User: My target is a putative endonuclease from Bacteroidota: MFTVYILFSKQLQKYYVGYSSKNAQDRLKEHLYNHKGFTAKAKDWNIIYKIEMNSKSEALMLERKIKKIGAKRFLNEIASR

My starting antibody Fv is: VH: QVQLQESGPGLVKPSETLSLTCTVSGFSMDISFLHWVRQAPGKGLEWLGVILLWILSRYNTPFTSRLTISVDTSKNQFSLKLSSVTAADTAVYYCARIKELALRHWGQGTLVTVSS VL: EIVLTQSPDFQSVTPKEKVTITCRASQSIENLLHWYQQKPDQSPKLLIKQASELASGIPSRFSGSGSGTDFTLTINSLEAEDAATYYCQQNDISSATFGQGTKLEIK

Predicted starting complex, target first:
């Protein structure tokens, strides 16, 4: 099982798109306790979207597409209003 | 204005392939999540599958060996092909679009009858 | 696989009564539960999104509640036009599951 997820930091007003072989909650914990990379810039990251899939190649393909479109634009298409 | 409309043959012979097209307008297909749902006469709604962002198809488990969903963005169309049909595949077929995480926009549906 | 079980399958109701329909998920789906109304020979119509948000144009007599595994659709004062079949649906955009439906008829 593979998860594509989007995090949002209210502090930074920024999105992070990733994928993992772990569920999104476990992956979020890793982001919050690691002090490396983009997500280390804040401690208030929350999962605002997740989708699970059976294939690593599908997850990577979807992650790349969301990054290319932009997380905010993607979420506006699927979210209310 | 968002619109979806199903089209295709209303009658298909057993063992052949059922083919339907959904023609869409009023939204961008390249950032869309487009579903097929069917309903046999007198029965409930059954989810068939989805095409995500025109690049990735996911199918309901009973249909993984028979179902293909594809898209032609130049024609604003996405399509369903269901192979090896039987009378159990007789249904009204709907295309639908997600908005706000729910199936907000639906086509009118088209009846496909599988009969000799 | 997530299974949605609605209750009841069928209910005969009197106008102006309060009607409650339930939907139970086989595992937690957070608030990703939607409700649809379908009248004969029509496409389904979105009533409630994300467990509790009323869809645009839907009368305020409809409301939804719940999270996790237990969800409820309520029609506060039933009108004759509310005779229809109601479906709950889980949808995380990559897959979807419908409940079996609840048919409401007017006495």
């Amino acid at each position: 099982m593979f998860t594509v997820y989007i995090l949002f930091s209210k502090q930074l007003q920024k999105y992070y798109v990733g994928y993992s072989s772990k569920n999104a909650q476990d992956r979020l914990k890793e982001h919050l306790y690691n002090h490396k990379g983009f997500t280390a810039k804040a401690k208030d990251w929350n999962i605002i979207y997740k989708i699970e899939m059976n294939s690593k190649s599908e997850a990577l393909m979807l992650e790349r597409k969301i990054k290319k479109i932009g997380a905010k634009r993607f979420l506006n298409e699927i979210a209310s209003r | 204005q968002v619109q979806l409309q199903e089209s295709g043959p209303g009658l298909v012979k057993p063992s052949e392939t059922l083919s339907l097209t959904c023609t869409v307008s009023g939204f961008s297909m390249d950032i869309s999540f487009l579903h097929w749902v069917r309903q046999a006469p007198g029965k409930g709604l059954e989810w068939l599958g989805v095409i995500l962002l025109w690049i990735l198809s996911r199918y309901n488990t009973p249909f993984t060996s028979r179902l293909t969903i594809s898209v032609d963005t130049s024609k604003n169309q996405f399509s369903l092909k269901l192979s090896s049909v039987t009378a159990a595949d007789t249904a009204v077929y709907y295309c639908a679009r997600i908005k706000e995480l729910a199936l907000r926009h639906w086509g009118q549906g088209t009846l496909v009858t599988v009969s000799s | 696989e997530i299974v949605l079980t609605q209750s009841p399958d069928f209910q005969s109701v009197t106008p102006k009564e309060k009607v409650t329909i339930t939907c139970r998920a086989s595992q937690s789906i957070e608030n990703l539960l939607h409700w649809y109304q379908q009248k004969p020979d029509q496409s389904p119509k979105l009533l409630i999104k994300q467990a509790s948000e009323l869809a645009s144009g839907i009368p305020s007599r409809f409301s939804g509640s719940g999270s996790g595994t237990d969800f409820t659709l309520t029609i506060n004062s039933l009108e004759a036009e509310d005779a229809a079949t109601y479906y709950c649906q889980q949808n995380d955009i990559s897959s979807a599951t419908f409940g079996q439906g609840t048919k409401l008829e007017i006495k």

How does it sit?

Advisor: It has no reliably predicted placement. Structures and outcomes here are computed rather than measured, with each effect drawn from comparing modelled interfaces. Numbering is sequential along each chain, and the template is the best design so far.

User: In which direction does heavy-chain L53G push binding?

Advisor: Downward, in the prediction. Neither design has a dependable pose, so contacts cannot explain why.

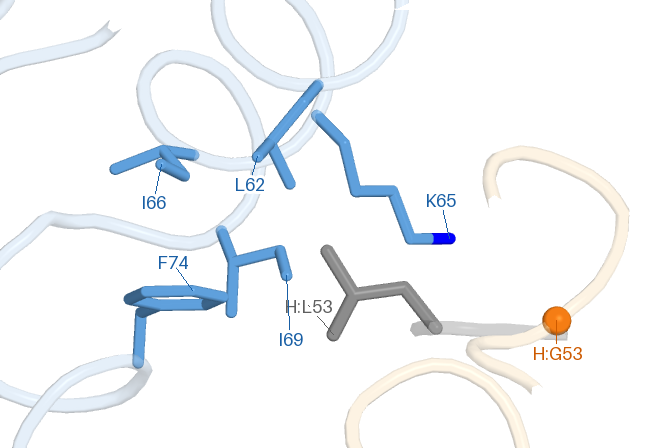
Heavy-chain L53G, old side chain gray and new orange, with target Leu62, Lys65, Ile69 and Phe74 in blue. In every panel, a dashed line is a polar contact in that particular model; only those that persist from model to model count as bonds in the text.

User: With heavy-chain R58N, is the complex more or less stable?

Advisor: Less stable, as modelled. A positive charge goes, but its partners, if any, are uncertain.

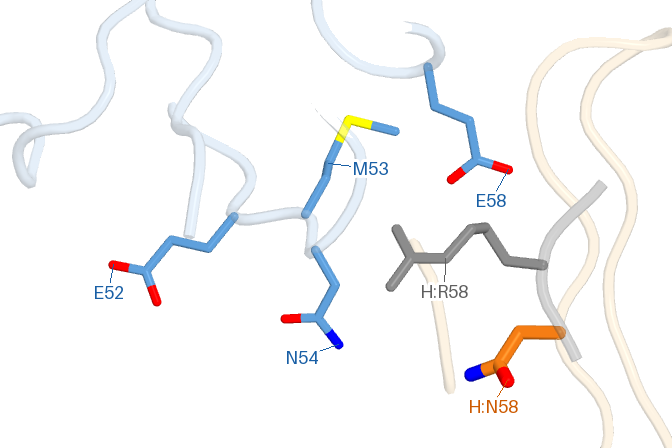
Heavy-chain R58N with target Glu52, Met53, Asn54 and Glu58.

User: Would heavy-chain L52Y plus L101P hurt the binder's grip?

Advisor: Yes, predicted binding weakens. The placement stays unresolved, and neither change can be singled out.

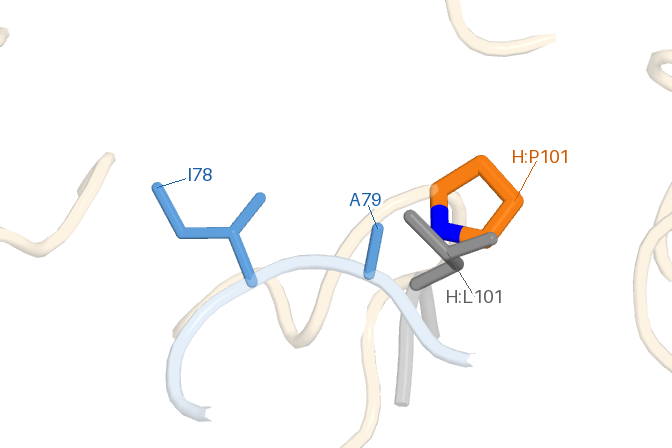
Heavy-chain L101P with target Ile78 and Ala79.

User: Which way do heavy-chain F33Y and S57E move binding?

Advisor: Downward, as computed, again without trustworthy contacts. The starting design remains the template.

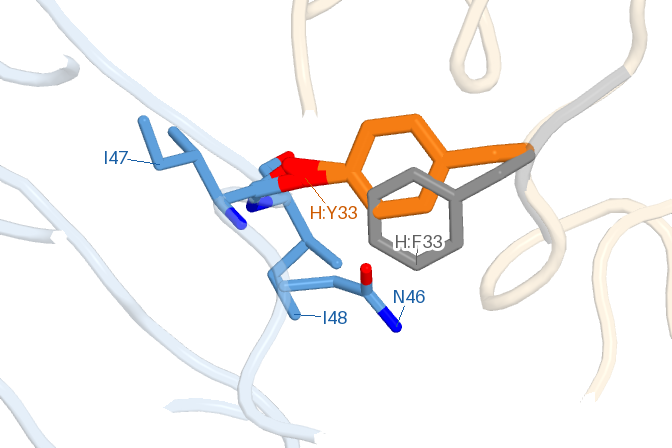
Heavy-chain F33Y with target Asn46, Ile47 and Ile48, the old binder overlaid on the new pose.

User: Does heavy-chain E100Q make the complex more or less stable?

Advisor: More stable, by prediction, so this becomes the template. A pose emerges in which heavy-chain Gln100 makes a backbone-to-backbone hydrogen bond with target Ile78 and rests against Ala79 and Arg81. Removing the charge may help the loop settle in this particular setting.

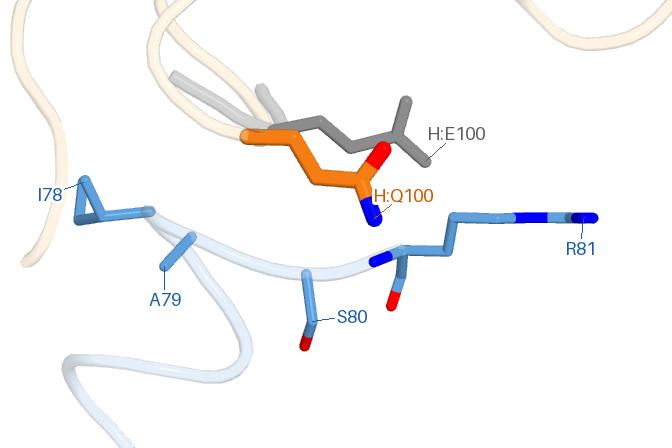
Heavy-chain E100Q with target Ile78 through Arg81.

User: Would heavy-chain W54S with light-chain I93S hurt the grip?

Advisor: The tryptophan lies against target Lys65, the isoleucine against Tyr49 and Ile51. Replacing them greatly improves predicted binding, and both changes carry forward. Heavy-chain Ser54 has no lasting contact, while light-chain Ser93 keeps the packing and hydrogen-bonds to target Tyr49. A small hydroxyl plausibly suits that tyrosine, though this design cannot separate the changes.

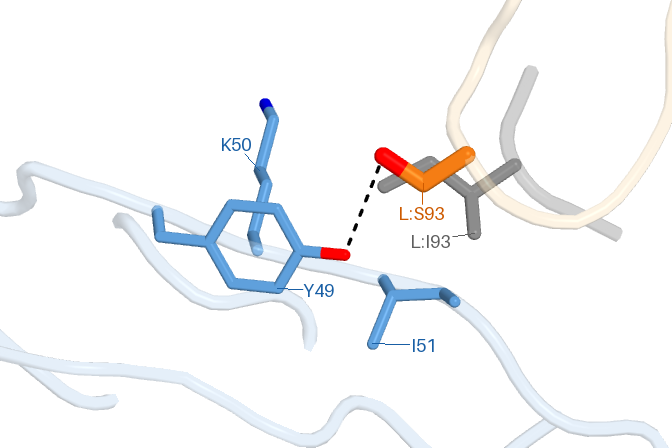
Light-chain I93S with target Tyr49, Lys50 and Ile51.

User: Where do heavy-chain I55V and Q100D push binding?

Advisor: The isoleucine touches target Met61 and Lys65; the glutamine bonds to the Ile78 and Ser80 backbones and touches Arg81. Predicted binding stays about level, so the template stands. Valine keeps the packing and aspartate both bonds, suggesting that shorter side chains suffice despite losing target Arg81.

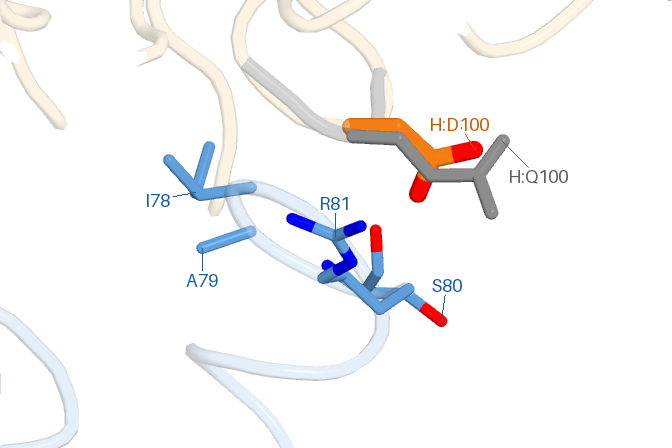
Heavy-chain Q100D with target Ile78 through Arg81.

User: If heavy-chain L53Y goes in, is the complex more or less stable?

Advisor: The leucine nestles among target Leu62, Lys65, Ile69 and Phe74. The modelled complex is far less stable. Tyrosine only grazes Lys65, and contacts elsewhere disappear. Its ring is probably too bulky for this largely hydrophobic patch, where glycine may offer too little.

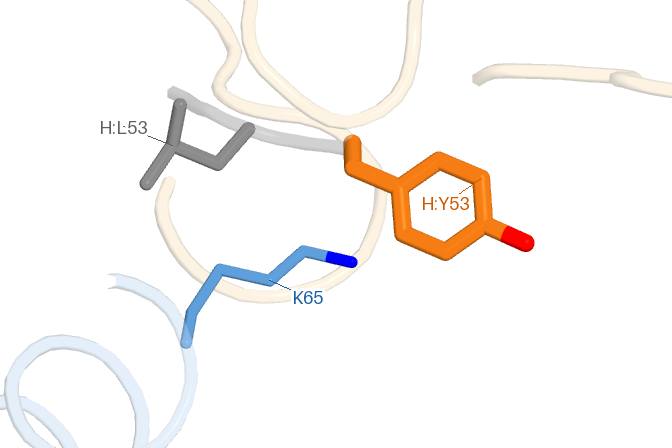
Heavy-chain L53Y with target Lys65, the old binder overlaid on the new pose.

User: Would heavy-chain F33A with Q100E loosen the grip?

Advisor: The phenylalanine contacts target Ile51, Phe74 and Ile78, and the glutamine Ile78, Ser80 and Arg81. Predicted grip improves, making this the template.

The pose shifts. Heavy-chain Ala33 just brushes target Ile78, and Glu100 pairs backbones with target Glu77. Heavy-chain Asp30 reaches target Lys65, while Leu53 adds a backbone hydrogen bond to that lysine and packing against target Ile78. The smaller alanine may allow this reseating, but neither change is isolated. Glutamate's return suggests that the preference at position 100 depends on its surroundings.

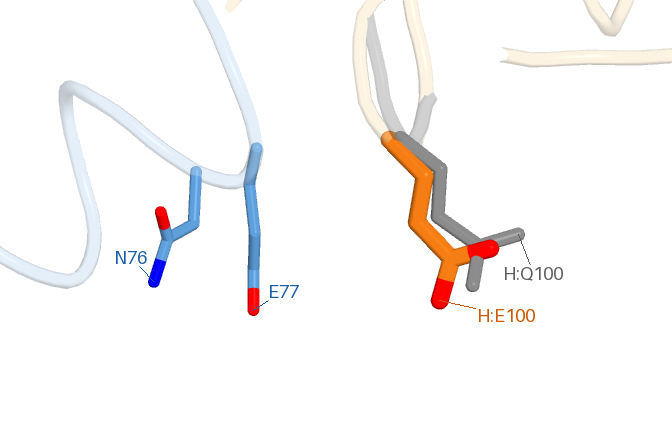
Heavy-chain Q100E with target Asn76 and Glu77, the old binder overlaid on the new pose.

User: In which direction do heavy-chain I55D and R58N take binding?

Advisor: The isoleucine lies along target Glu58, Met61, Leu62 and Lys65, and the arginine bonds to Glu52's backbone. Predicted binding falls steeply, leaving no reliable pose. Aspartate may fit poorly against a greasy helix face bearing a glutamate, and R58N is already unfavorable alone in the starting design.

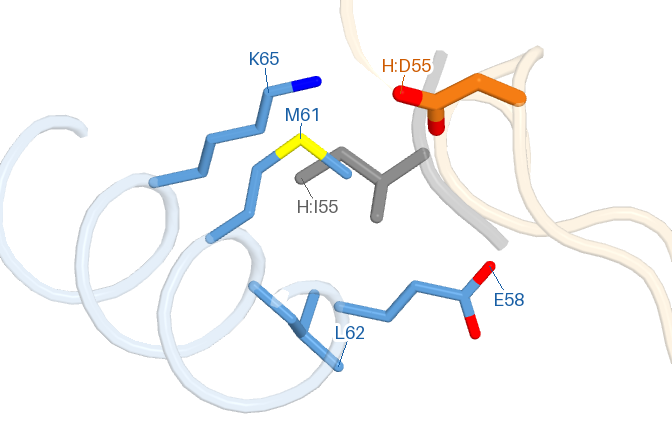
Heavy-chain I55D with target Glu58, Met61, Leu62 and Lys65.

User: Is the complex more or less stable with light-chain L32K and S93L?

Advisor: The leucine touches target Arg81; the serine hydrogen-bonds to Tyr49 and Arg81's backbone. The prediction is much less stable. Light-chain Lys32 finds no steady partner, and Leu93 meets target Tyr49, Ile78 and Ala79 without those bonds. Both lost bonding and repulsion from Arg81 could contribute.

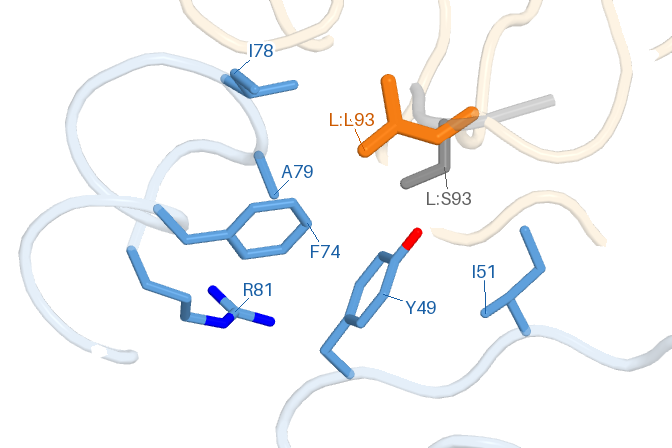
Light-chain S93L with target Tyr49, Ile78, Ala79 and Arg81.

User: Would heavy-chain E100Y and L101R hurt the grip?

Advisor: Both existing residues pair backbones with target Glu77, and the leucine packs along Asn76 through Ser80. Yes, binding is expected to weaken. Tyrosine leans on Glu77, while arginine bonds to Leu75's backbone and touches Ser80. Losing the backbone pairing and broad packing probably outweighs these contacts.

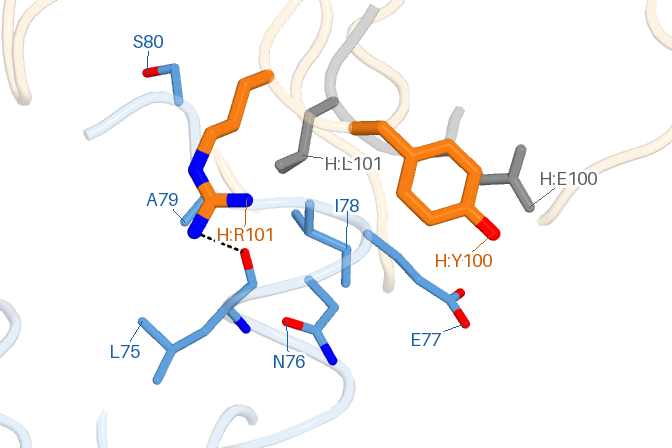
Heavy-chain E100Y and L101R with target Leu75 through Ser80.

User: Which way does light-chain L32Q push binding?

Advisor: The leucine rests against target Arg81. Computed binding stays about the same, and the template is kept. Glutamine makes the same contact, so a hydrophobic residue seems unnecessary here.

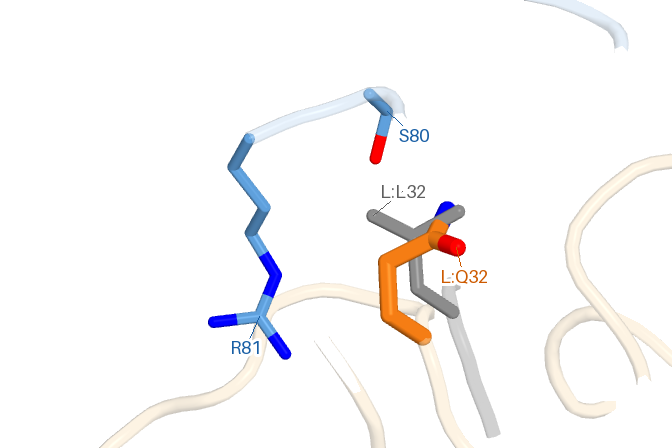
Light-chain L32Q with target Ser80 and Arg81.

User: Do heavy-chain S54N and R58H leave the complex more or less stable?

Advisor: The serine skims target Lys65, and the arginine bonds to Glu52's backbone. Predicted stability drops sharply. Asparagine holds no contact, and histidine touches target Ile51 instead. Heavy-chain Asp30 also loses its salt bridge to target Lys65. Arginine's reach may matter, though either change could be responsible.

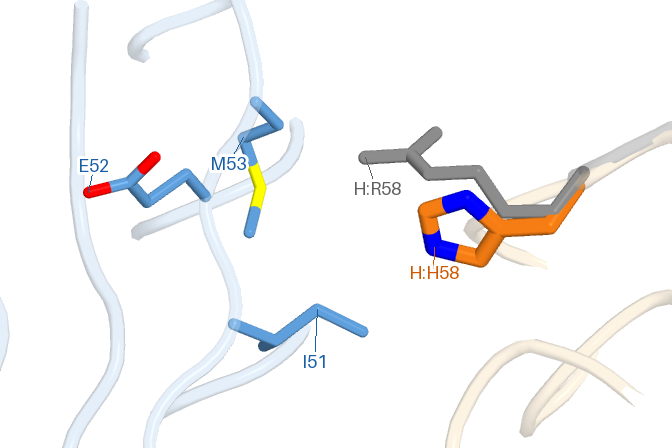
Heavy-chain R58H with target Ile51, Glu52 and Met53.

User: Would heavy-chain L56K with light-chain L32Q weaken the grip?

Advisor: The heavy-chain leucine covers target Ile51 and Met53; the light-chain one touches Arg81. Yes, modelled binding is far weaker. Lysine keeps the packing and bonds to Glu52's backbone, but glutamine merely brushes Ser80, and light-chain hydrogen bonds to target Tyr49 and Arg81 are lost. Since L32Q alone is about neutral, the lysine is the likelier cause, perhaps by bringing charge onto a hydrophobic surface.

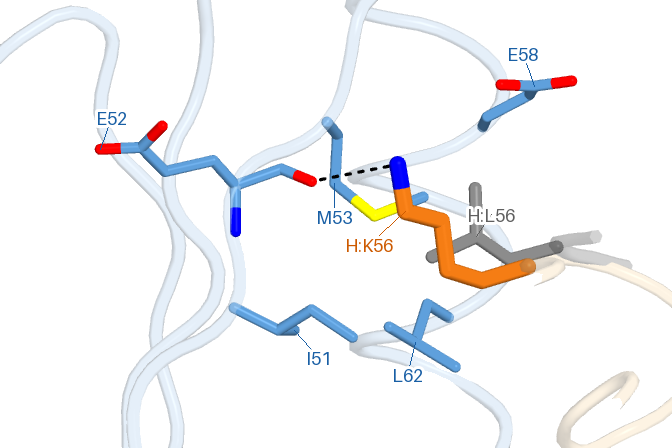
Heavy-chain L56K with target Ile51, Glu52 and Met53.

User: Where do heavy-chain I98M and light-chain S93L send binding?

Advisor: The isoleucine packs against target Ile78, and the serine bonds to Tyr49 and Arg81. Predicted binding goes far down. Methionine scarcely reaches Glu77 and Ile78, while leucine touches Tyr49 and Ile78 without hydrogen bonds. Looser packing and missing bonds may both count.

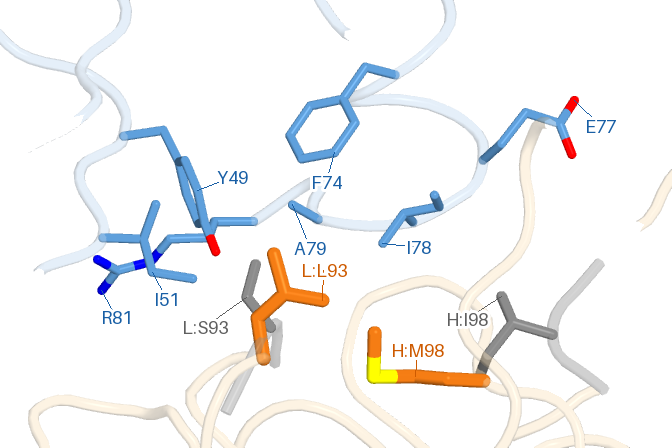
Heavy-chain I98M and light-chain S93L with target Tyr49, Glu77, Ile78 and Arg81.

User: With light-chain S93I alone, is the complex more or less stable?

Advisor: The serine links target Tyr49 and Arg81. Without it, the computed complex is far less stable. Isoleucine packs against Tyr49, Ile78 and Ala79, but the serine's bonds vanish, and light-chain Gln90 and Asp92 lose contacts with target Arg81. This isolates the serine's value, which likely lies in its small size and hydroxyl.

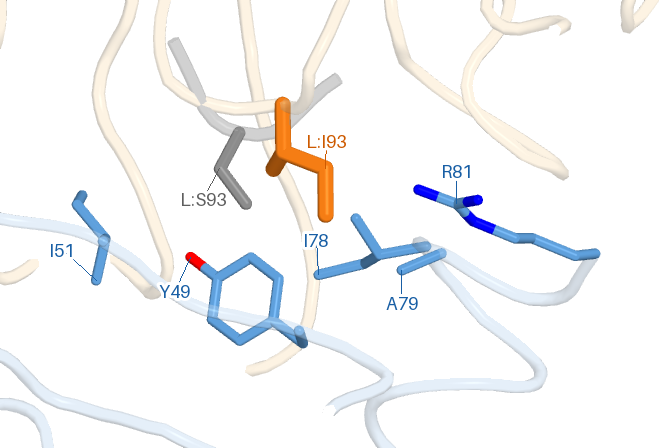
Light-chain S93I with target Tyr49, Ile78, Ala79 and Arg81.

User: Which design ranks highest?

Advisor: The template carrying heavy-chain F33A and W54S and light-chain I93S, predicted to bind far better than the start: VH: QVQLQESGPGLVKPSETLSLTCTVSGFSMDISALHWVRQAPGKGLEWLGVILLSILSRYNTPFTSRLTISVDTSKNQFSLKLSSVTAADTAVYYCARIKELALRHWGQGTLVTVSS VL: EIVLTQSPDFQSVTPKEKVTITCRASQSIENLLHWYQQKPDQSPKLLIKQASELASGIPSRFSGSGSGTDFTLTINSLEAEDAATYYCQQNDSSSATFGQGTKLEIK

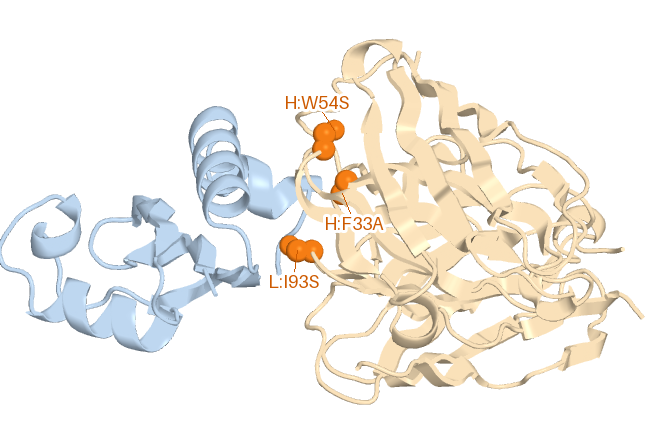
The whole complex, target pale blue and binder pale orange, with side chains differing from the start as orange spheres.

User: What does this target want from a binder?

Advisor: The predictions favor aliphatic heavy-chain side chains: Leu53 and isoleucine or valine at 55 on the target helix around Leu62 and Lys65, Leu56 on the strand bearing Ile51 and Met53, and Ile98 and Leu101 around target Ile78.

Polar contacts surround them. Light-chain position 93 favors serine, bridging target Tyr49 and Arg81, with light-chain Gln90 also holding that arginine. Heavy-chain Asp30 pairs with target Lys65, and heavy-chain Arg58 reaches the target's Glu52 backbone. Heavy-chain position 100 bonds mainly through its backbone and allows some variation, while light-chain 32 accepts leucine or glutamine.

The predictions argue against glycine or tyrosine at heavy-chain 53, shorter residues at heavy-chain 58, and branched hydrophobic residues at light-chain 93. With less certainty, since those changes come paired, they also discourage charge at heavy-chain 55, 56 and 101.